A tyrosine in a loop, followed by a phenylalanine and three acidic residues, marks this site on a bacterial DUF6985 domain-containing protein. The binder is an antibody Fv.

Target sequence: MLHDIFGEITFDIGWKRETDISLFGKNYTVKLKIQAYFEEDGITQEQEKSYLAYREDEAGKLHAAEALLRSYSDAPTTRFCPKTLLFGRDGSCALLFDDVEEPEEGIAVCLLPEEKVVSQDEYL

Starting design: VH: QVQLVESGGGVVQPGRSLRLSCAASGFTFSTYIMHWVRQAPGKGLEWVALIGDDGIEKYYSDSVKGRFTISRDNSKNTLYLQLKSLRPDDTAVYYCVGFKPPFYTGLRIHWGQGTLVTVSS VL: DIQMTQSPSSLSASIGDRVTITCRASRHINNALNWYQHKPGRAPKLLIYEKDKLQAGVPSRFSGSGSGTDFTFTISSLQPEDFATYYCQQTITRSSAFGGGTKVDIK

A model of the two together, with the target as the first chain:
């Protein structure tokens, strides 16, 4: 469907499209996912607001993610690979990474409402 | 170790009520959507009800709407199904199912072993 | 509500045979389709999710394919432990309807 805020998205276990981000001077194509369990659940106002907040200061949000990753690991660019920018039903926002040192777990870098690093198992 | 254990099944007369429980362990229950799925003897799988991870959104199949109530207590890691006005065609094995969509990792789904409800005179 | 039409309702096959089961949705459901194996006295077991993604620990002889409304489940070489009933399930709506099931009997 064509969404006024998110653009062209499809429902496939949540709403999704691709987006590009820059981390540590390198460009990545990641999934933009808007959490929903079923198609008829739609998109919440909280998800719309948090996406607009993210987009308004995307560079600042990604800079914060870099800082969090540096505090978490001495070699973040070789350890972590970004895969998904996720918007939760409540308006939370996190960037999800593969972790070569914890391949079954991965990490989530939370950006909204607060900045922190957690395991993906705990976040999701 | 992940476990879902259903209880509360039994033999009851038509028009009576039962309450099914499902005790969860080994995973973060409060982050899962929970379902009840049933299988009548000699029949296929039928979705019955679902409840959102925070317990607010609840949905029912047309066959049970108005008679069954799904609920959860995240502090006790327990899912419930209240079955009222039972009919013979509610006779089935009732499965507790936990579902967490694969937003990044593989699908996380857990099934209990089921509890038998028999509705007969 | 989305109707899921699964065929055949039953089949018999020999060990080593290629088995194909189909599932048709009454509307486009994108990739939101699961395949389950169900043996008597046991809980259903997820084999395939999102149409064609193999669940961890599931043997590679199981596969899924399809498009929007028409989906196929394949066992490439039937083994004795594959005697079971198989179900498709659409997961795009809350009602999450199952197909009618396919009983696979092994000679």
């Amino acid at each position: 469907m064509l969404h006024d805020i998110f653009g062209e998205i499809t429902f496939d276990i949540g709403w999704k499209r691709e987006t590009d981000i820059s981390l540590f001077g390198k460009n990545y194509t990641v999934k933009l996912k808007i959490q929903a369990y079923f198609e008829e659940d739609g998109i919440t106002q909280e998800q719309e607001k948090s996406y607009l907040a993210y987009r308004e200061d995307e560079a600042g949000k990604l800079h914060a993610a870099e800082a969090l990753l540096r505090s978490y690991s001495d070699a973040p660019t070789t350890r972590f690979c970004p895969k998904t920018l996720l918007f939760g039903r409540d308006g939370s926002c996190a960037l999800l990474f593969d972790d070569v040192e914890e391949p079954e777990e991965g990490i989530a870098v939370c950006l909204l409402p607060e900045e922190k690093v957690v395991s993906q198992d705990e976040y999701l | 170790q992940v476990q879902l254990v259903e209880s509360g099944g039994g033999v009851v007369q038509p028009g009576r009520s039962l309450r099914l429980s499902c005790a969860a362990s080994g995973f973060t229950f409060s982050t899962y959507i929970m379902h009840w799925v049933r299988q009548a003897p000699g029949k296929g799988l039928e979705w019955v009800a679902l409840i959102g991870d925070d317990g607010i959104e609840k949905y029912y199949s047309d066959s049970v709407k108005g008679r069954f109530t799904i609920s959860r207590d995240n502090s006790k890691n327990t899912l419930y199904l209240q079955l009222k006005s039972l009919r013979p065609d509610d006779t089935a094995v009732y499965y507790c199912v936990g579902f967490k969509p694969p937003f990044y990792t593989g699908l996380r789904i857990h099934w209990g072993q089921g509890t038998l409800v028999t509705v007969s005179s | 509500d989305i109707q899921m039409t699964q065929s055949p309702s039953s089949l018999s096959a020999s060990i080593g045979d290629r088995v194909t089961i189909t599932c048709r949705a009454s509307r486009h459901i994108n990739n939101a389709l699961n395949w389950y194996q169900h043996k008597p006295g046991r809980a259903p077991k997820l084999l395939i999710y999102e149409k064609d993604k193999l669940q961890a620990g599931v043997p590679s002889r199981f596969s899924g394919s399809g498009s929007g409304t028409d989906f196929t489940f394949t066992i490439s070489s039937l083994q004795p432990e594959d005697f079971a009933t198989y179900y498709c399930q659409q997961t795009i709506t809350r009602s999450s309807a199952f197909g009618g099931g396919t009983k696979v009997d092994i000679k």

Every structure and every effect on binding here is a computer's prediction about the interface, not a measurement. Numbering runs sequentially along each chain rather than by an antibody scheme. Binder residues are marked heavy or light, and all others are the target's.

At the start, heavy CDR3 reaches from the target's Ile13 and Tyr37 across its strands to Leu124. Light CDR1 meets Phe11 and Asp12, while light CDR3 follows the loop from Phe38 to Asp41. Each step edits the working design, the best so far, and is compared with it.

Is the variant with heavy F103P, Y104T and R108I and light T93S a poorer binder than the starting design?

Yes, it is predicted to be far poorer, and the edits are dropped. Heavy Phe103 originally lies against Ile13, Gln35 and Tyr37, heavy Tyr104 hydrogen-bonds to Asp98, and heavy Arg108 pairs with Asp121. Losing those polar links may hurt, but the variant cannot be placed reliably, so its contacts are unknown.

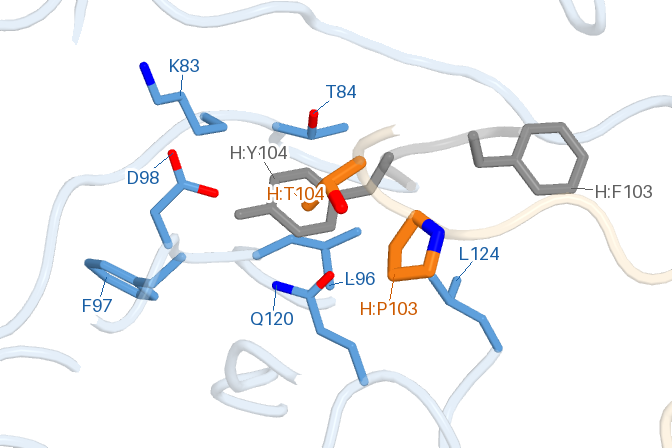
Heavy Y104T and F103P are shown near Lys83, Asp98 and Gln120, with old side chains gray, new ones orange and target residues blue. Dashes in these pictures mark polar contacts in a single prediction; a bond that most other predictions lack is treated as absent in the text.

Are heavy P101Q with light D52S and R94Y a help, a hindrance, or neither?

They are a large predicted hindrance, so the starting design stays. Light Arg94 normally rests on Phe38, hydrogen-bonds to Glu40 and forms salt bridges with Glu40 and Asp41. Tyrosine lacks its charge, which is a plausible cause, although three edits and an uncertain pose cannot establish it.

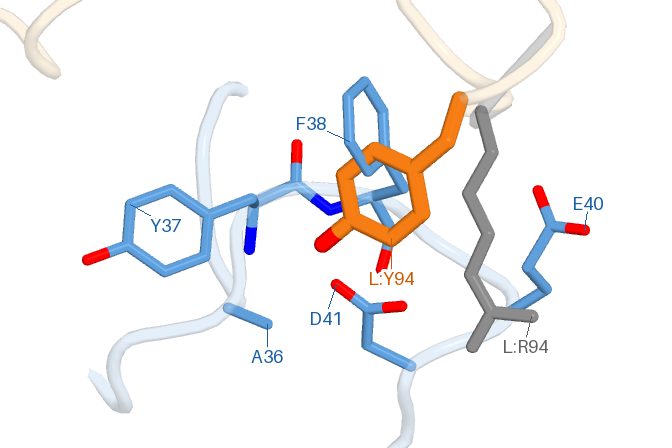
Light R94Y is shown beside Phe38, Glu40 and Asp41.

Do light A32N and T93S leave binding unchanged?

No, predicted binding goes up, and both enter the working design. Light Ala32 has no lasting contact, whereas light Asn32 lies against Phe11 and hydrogen-bonds to the backbone of Phe11 and Ile13. Light 93 only grazes Phe38 and Glu40 either way. An amide suits exposed loop backbone and may explain the gain, though neither edit is tested alone.

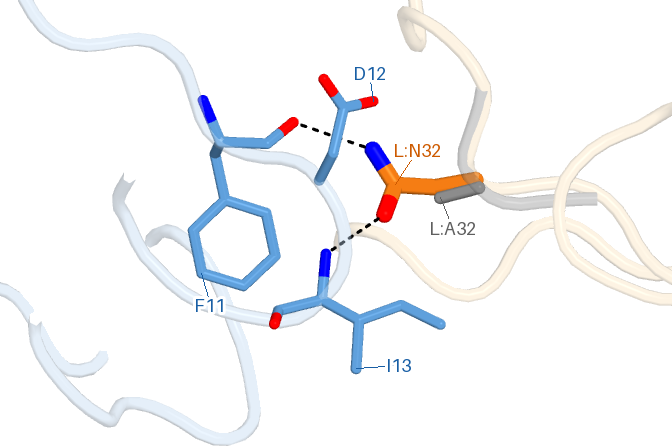
Light A32N is shown with Phe11, Asp12 and Ile13.

Do heavy F99M, P102L and Y104Q make a better or a worse binder?

The prediction is a better binder, and all three CDR3 edits are kept. Heavy 99 trades contact with Tyr37 for Phe38, and heavy Leu102 reaches Leu124, where proline only brushes Ile13 and Lys33. Heavy 104 exchanges hydrogen bonds to Gln120 and the Phe97 backbone for bonds to Thr84 and Asp98. Both the nonpolar contact and the rearranged bonds may contribute.

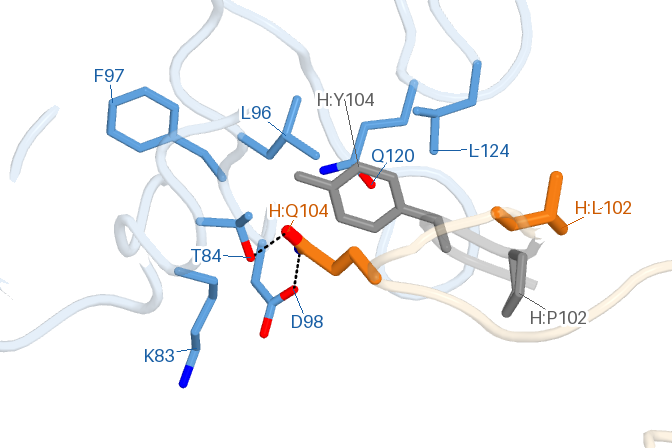
Heavy Y104Q and P102L are shown with Thr84, Asp98 and Leu124.

Is the variant with heavy P101M and L102N and light R94M poorer than the working design?

Yes, it is modelled as a far poorer binder and is discarded. No dependable pose emerges. The edits replace the residue against Ile13 and Tyr37, make the partner of Leu124 polar, and remove the charge facing Asp41, and any of these could matter.

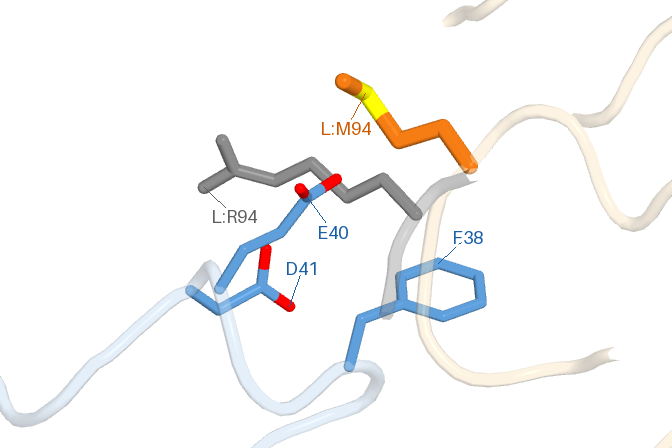
Light R94M is shown near Phe38, Glu40 and Asp41.

What is the verdict on heavy P101D and Q104N with light S93N and R94K: help, hindrance, or neither?

The computed verdict is a severe hindrance, and none is kept. Without a trustworthy pose, the reasons are guesses. Lysine at light 94 retains the charge but lacks arginine's broad hydrogen-bonding group, aspartate at heavy 101 puts a charge by Ile13, and the shorter heavy Asn104 may fall short of Thr84 and Asp98.

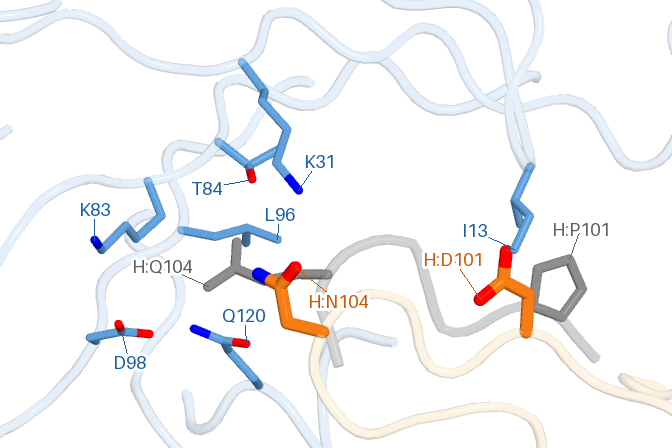
Heavy Q104N and P101D are shown with Ile13, Thr84 and Asp98.

Does binding stay the same with heavy Q104L and light R94Y?

No, predicted binding goes down, and the working design stands. Heavy Leu104 still touches Leu96 but cannot make glutamine's bonds to Thr84 and Asp98. Light Tyr94 still lies on Phe38 and Glu40 but loses the hydrogen bonds and the Asp41 salt bridge. This suggests that bulk alone does not replace the polar links.

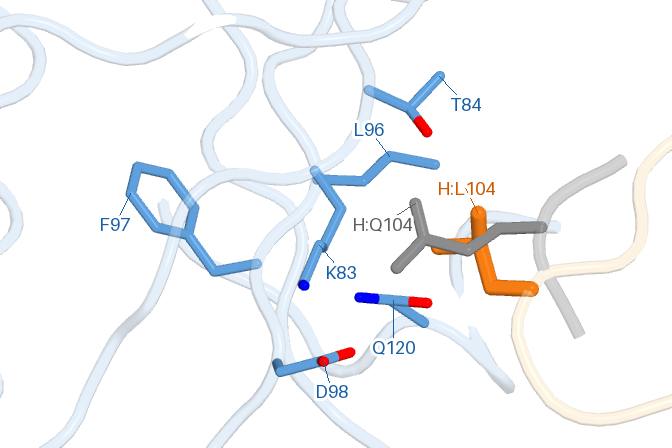
Heavy Q104L is shown among Thr84, Leu96 and Asp98.

Does light E50R turn this into a better or a worse binder?

It gives a far worse binder in the prediction, so light Glu50 stays. This CDR2 glutamate sits near the like-charged Asp12, and arginine forms a salt bridge there while keeping contact with Ile13. Elsewhere, heavy Leu102 leaves Leu124 and light Asn31 loses its backbone bond to Asp12. The contacts do not readily explain so large a fall.

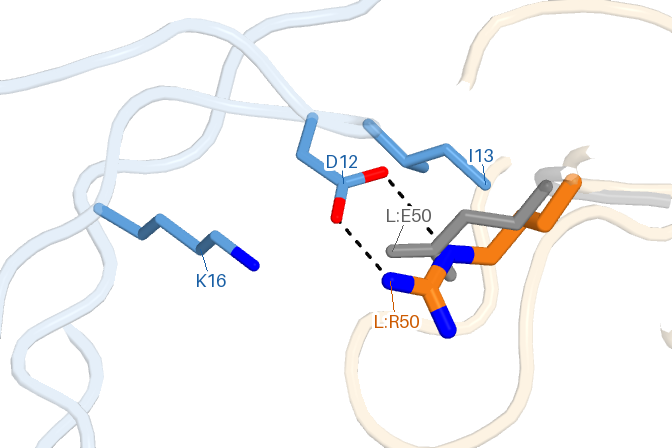
Light E50R is shown with Asp12, Ile13 and Lys16.

Is a variant carrying heavy F103G with light N32A and S93T a poorer binder?

Yes, it is expected to be much poorer and is set aside. Glycine gives up the contacts of heavy Phe103 with Ile13, Lys33, Gln35 and Leu86 and merely skims Leu124. Light Ala32 bonds to Asp12 through its backbone, but the asparagine's bonds to Phe11 and Ile13 vanish. Either loss could be responsible.

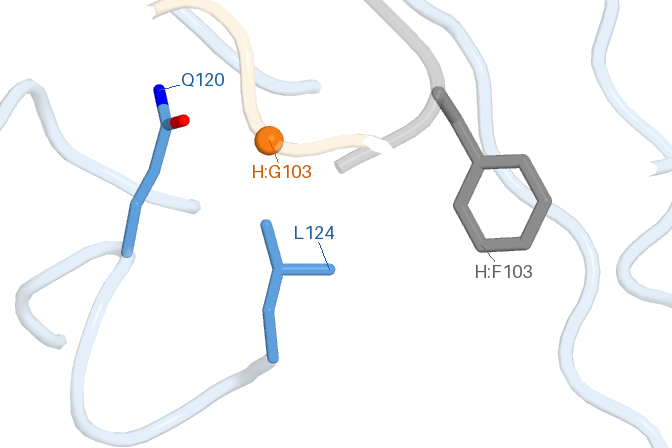
Heavy F103G is shown with Gln120 and Leu124.

Do light I92P and R94L help, hinder, or do neither?

They greatly hinder predicted binding and are dropped. Light Ile92 touches Phe11 and shares a backbone hydrogen bond with Glu39. Proline has no backbone NH to donate, and leucine at light 94 cannot pair with Asp41. The hold on the acidic loop may therefore fail, though the modelled complex is too uncertain to show it.

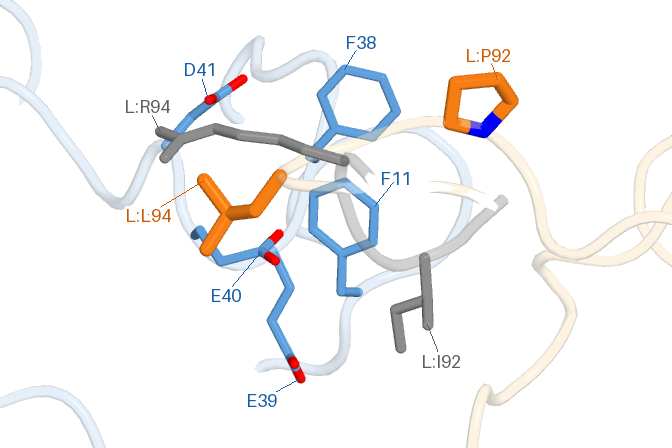
Light R94L and I92P are shown by Phe11, Glu39 and Asp41.

Is binding unchanged by heavy L102A with light N32R and I92N?

No, computed binding falls sharply, and the working design is retained. The variant has no reliable placement. Arginine may be too large for the spot where light Asn32 meets the target backbone, while the other edits remove nonpolar surface facing Leu124 and Phe11.

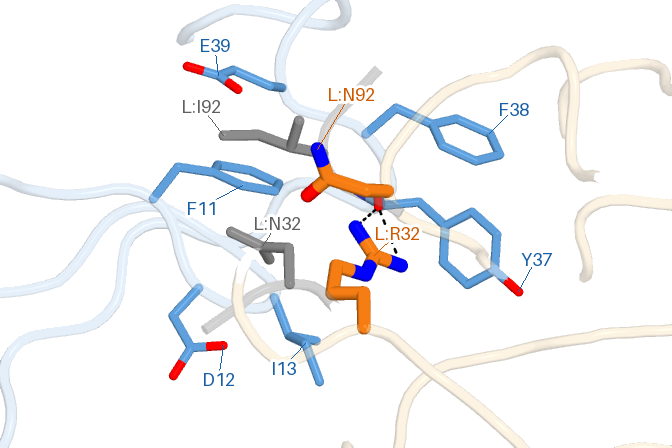
Light N32R and I92N are shown with Phe11, Ile13 and Glu39.

Does heavy P101Q alone give a better or a worse binder?

It gives a better predicted binder and is carried forward. Heavy Gln101 keeps proline's contacts with Ile13 and Tyr37 and adds a hydrogen bond to the Ala36 backbone, a likely source of the gain. The same edit appears in the second step, a reminder that a losing combination says little about each member.

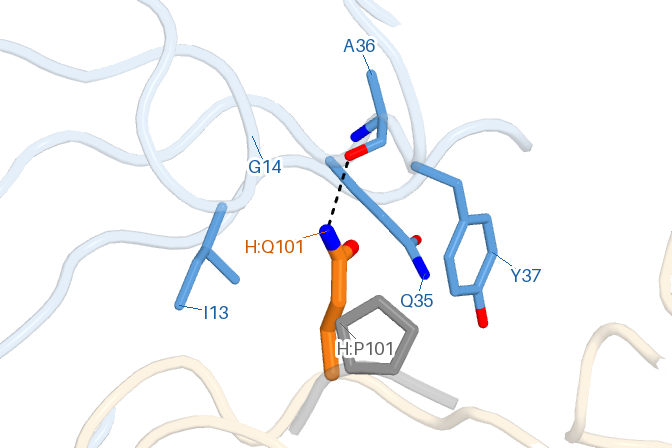
Heavy P101Q is shown with Ile13, Ala36 and Tyr37.

Is the heavy F103P and T105D variant poorer than the working design?

No, its predicted binding is about equivalent, and it is not adopted. Heavy Pro103 keeps Leu124 but gives up phenylalanine's contacts with Lys31, Lys33, Gln35 and Leu86, while heavy 105 has no stable partner either way. A new backbone bond from heavy Gln101 to Tyr37 may help compensate.

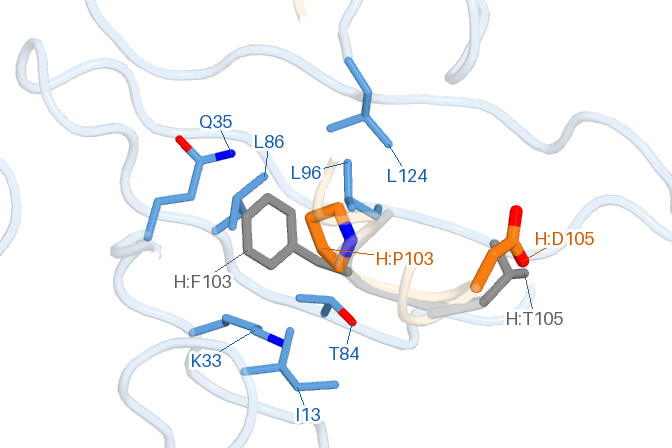
Heavy F103P and T105D are shown with Lys33, Leu86 and Leu124.

Are heavy I33L and G52R a help, a hindrance, or neither?

They are a predicted help, and both are kept. In CDR1, heavy Leu33 covers Tyr37 and Phe38 as isoleucine does. In CDR2, heavy Arg52 forms a salt bridge with Asp41 where glycine offers no contact, and heavy Glu57 no longer sits close to that acid. Better charge matching is a reasonable explanation, though the two edits are not separated.

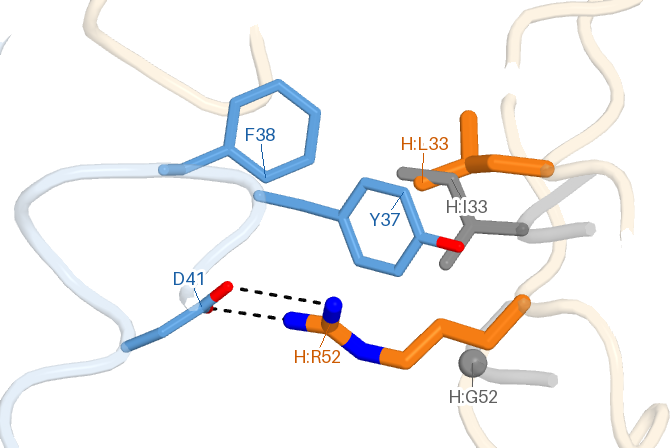
Heavy I33L and G52R are shown with Tyr37, Phe38 and Asp41.

Does heavy F103P by itself leave binding unchanged?

Yes, modelled binding is roughly unchanged, so phenylalanine stays. Proline loses Ile13, Lys33 and Gln35, keeps Leu86, Leu124 and the backbone bond to Lys31, and gains Leu96. The aromatic ring thus seems dispensable when a compact nonpolar residue takes its place.

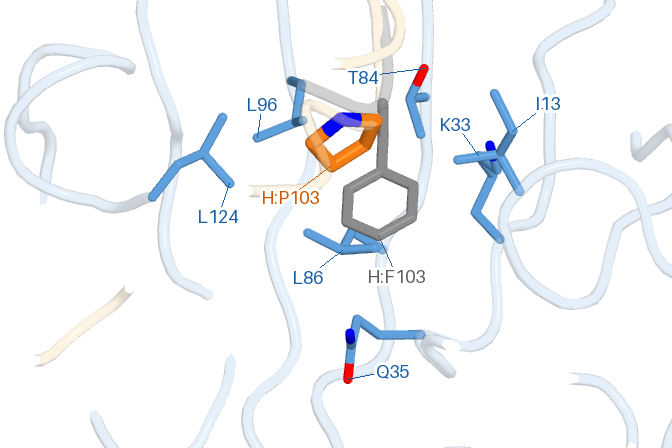
Heavy F103P is shown among Leu86, Leu96 and Leu124.

Do heavy K100L, F103P, T105D and L107I produce a better or a worse binder?

They produce a better binder by prediction, and all four are kept. Heavy Leu100 stays against Leu124 without lysine's hydrogen bond, heavy Ile107 retains Ile13, and heavy Asp105 has no steady partner. Heavy Pro103 lies on Tyr123 and Leu124, and its backbone and that of heavy Leu102 now bond to Lys33. The loop may fit better as a whole, with no single edit earning the credit.

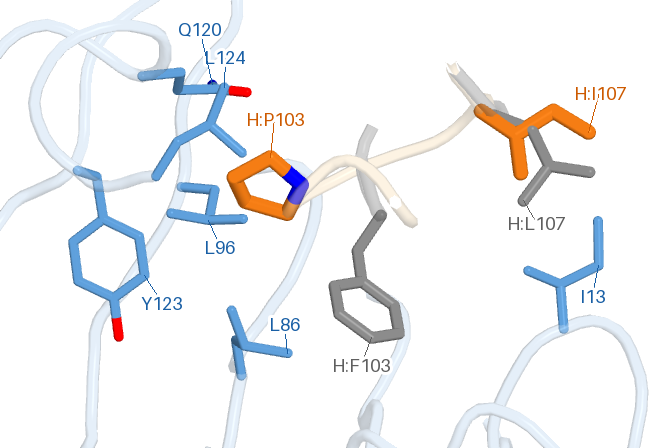
Heavy F103P and L107I are shown with Ile13, Tyr123 and Leu124.

Which design comes out best?

It is this last one, which has a confidently modelled interface and is predicted to bind far better than the start. It carries heavy I33L, G52R, F99M, K100L, P101Q, P102L, F103P, Y104Q, T105D and L107I, plus light A32N and T93S.

Final design: VH: QVQLVESGGGVVQPGRSLRLSCAASGFTFSTYLMHWVRQAPGKGLEWVALIRDDGIEKYYSDSVKGRFTISRDNSKNTLYLQLKSLRPDDTAVYYCVGMLQLPQDGIRIHWGQGTLVTVSS VL: DIQMTQSPSSLSASIGDRVTITCRASRHINNNLNWYQHKPGRAPKLLIYEKDKLQAGVPSRFSGSGSGTDFTFTISSLQPEDFATYYCQQTISRSSAFGGGTKVDIK

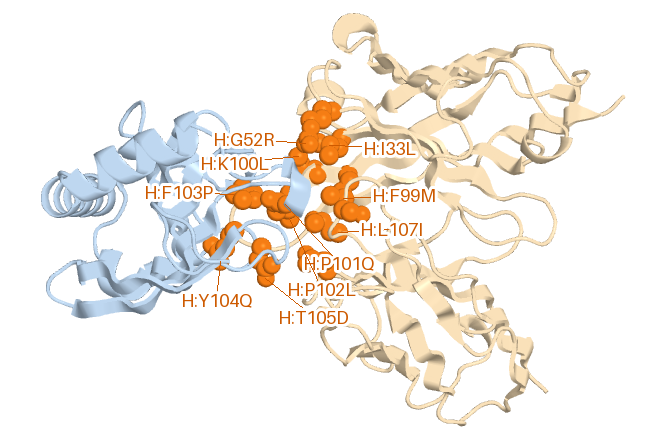
The final complex is shown with the target pale blue, the binder pale orange and side chains that differ from the start as orange spheres.

What does this target want from a binder?

The predictions favor arginines at light 94 and heavy 52 facing Asp41, with light Ile92 against Phe11 and Glu39. They favor amides that reach polar partners: light Asn32 for the Phe11 and Ile13 backbone, heavy Gln101 for the Ala36 backbone, and heavy Gln104 for Asp98. Nonpolar side chains suit heavy 33 and 99 by Tyr37, heavy 107 by Ile13, and heavy 100, 102 and 103 around Leu124.

They disfavor arginine at light 50, despite its inviting salt bridge. They also argue against replacing light Arg94, Ile92 or Asn32, shortening heavy 104, or reducing heavy 103 to glycine, although these warnings all rest on combined edits.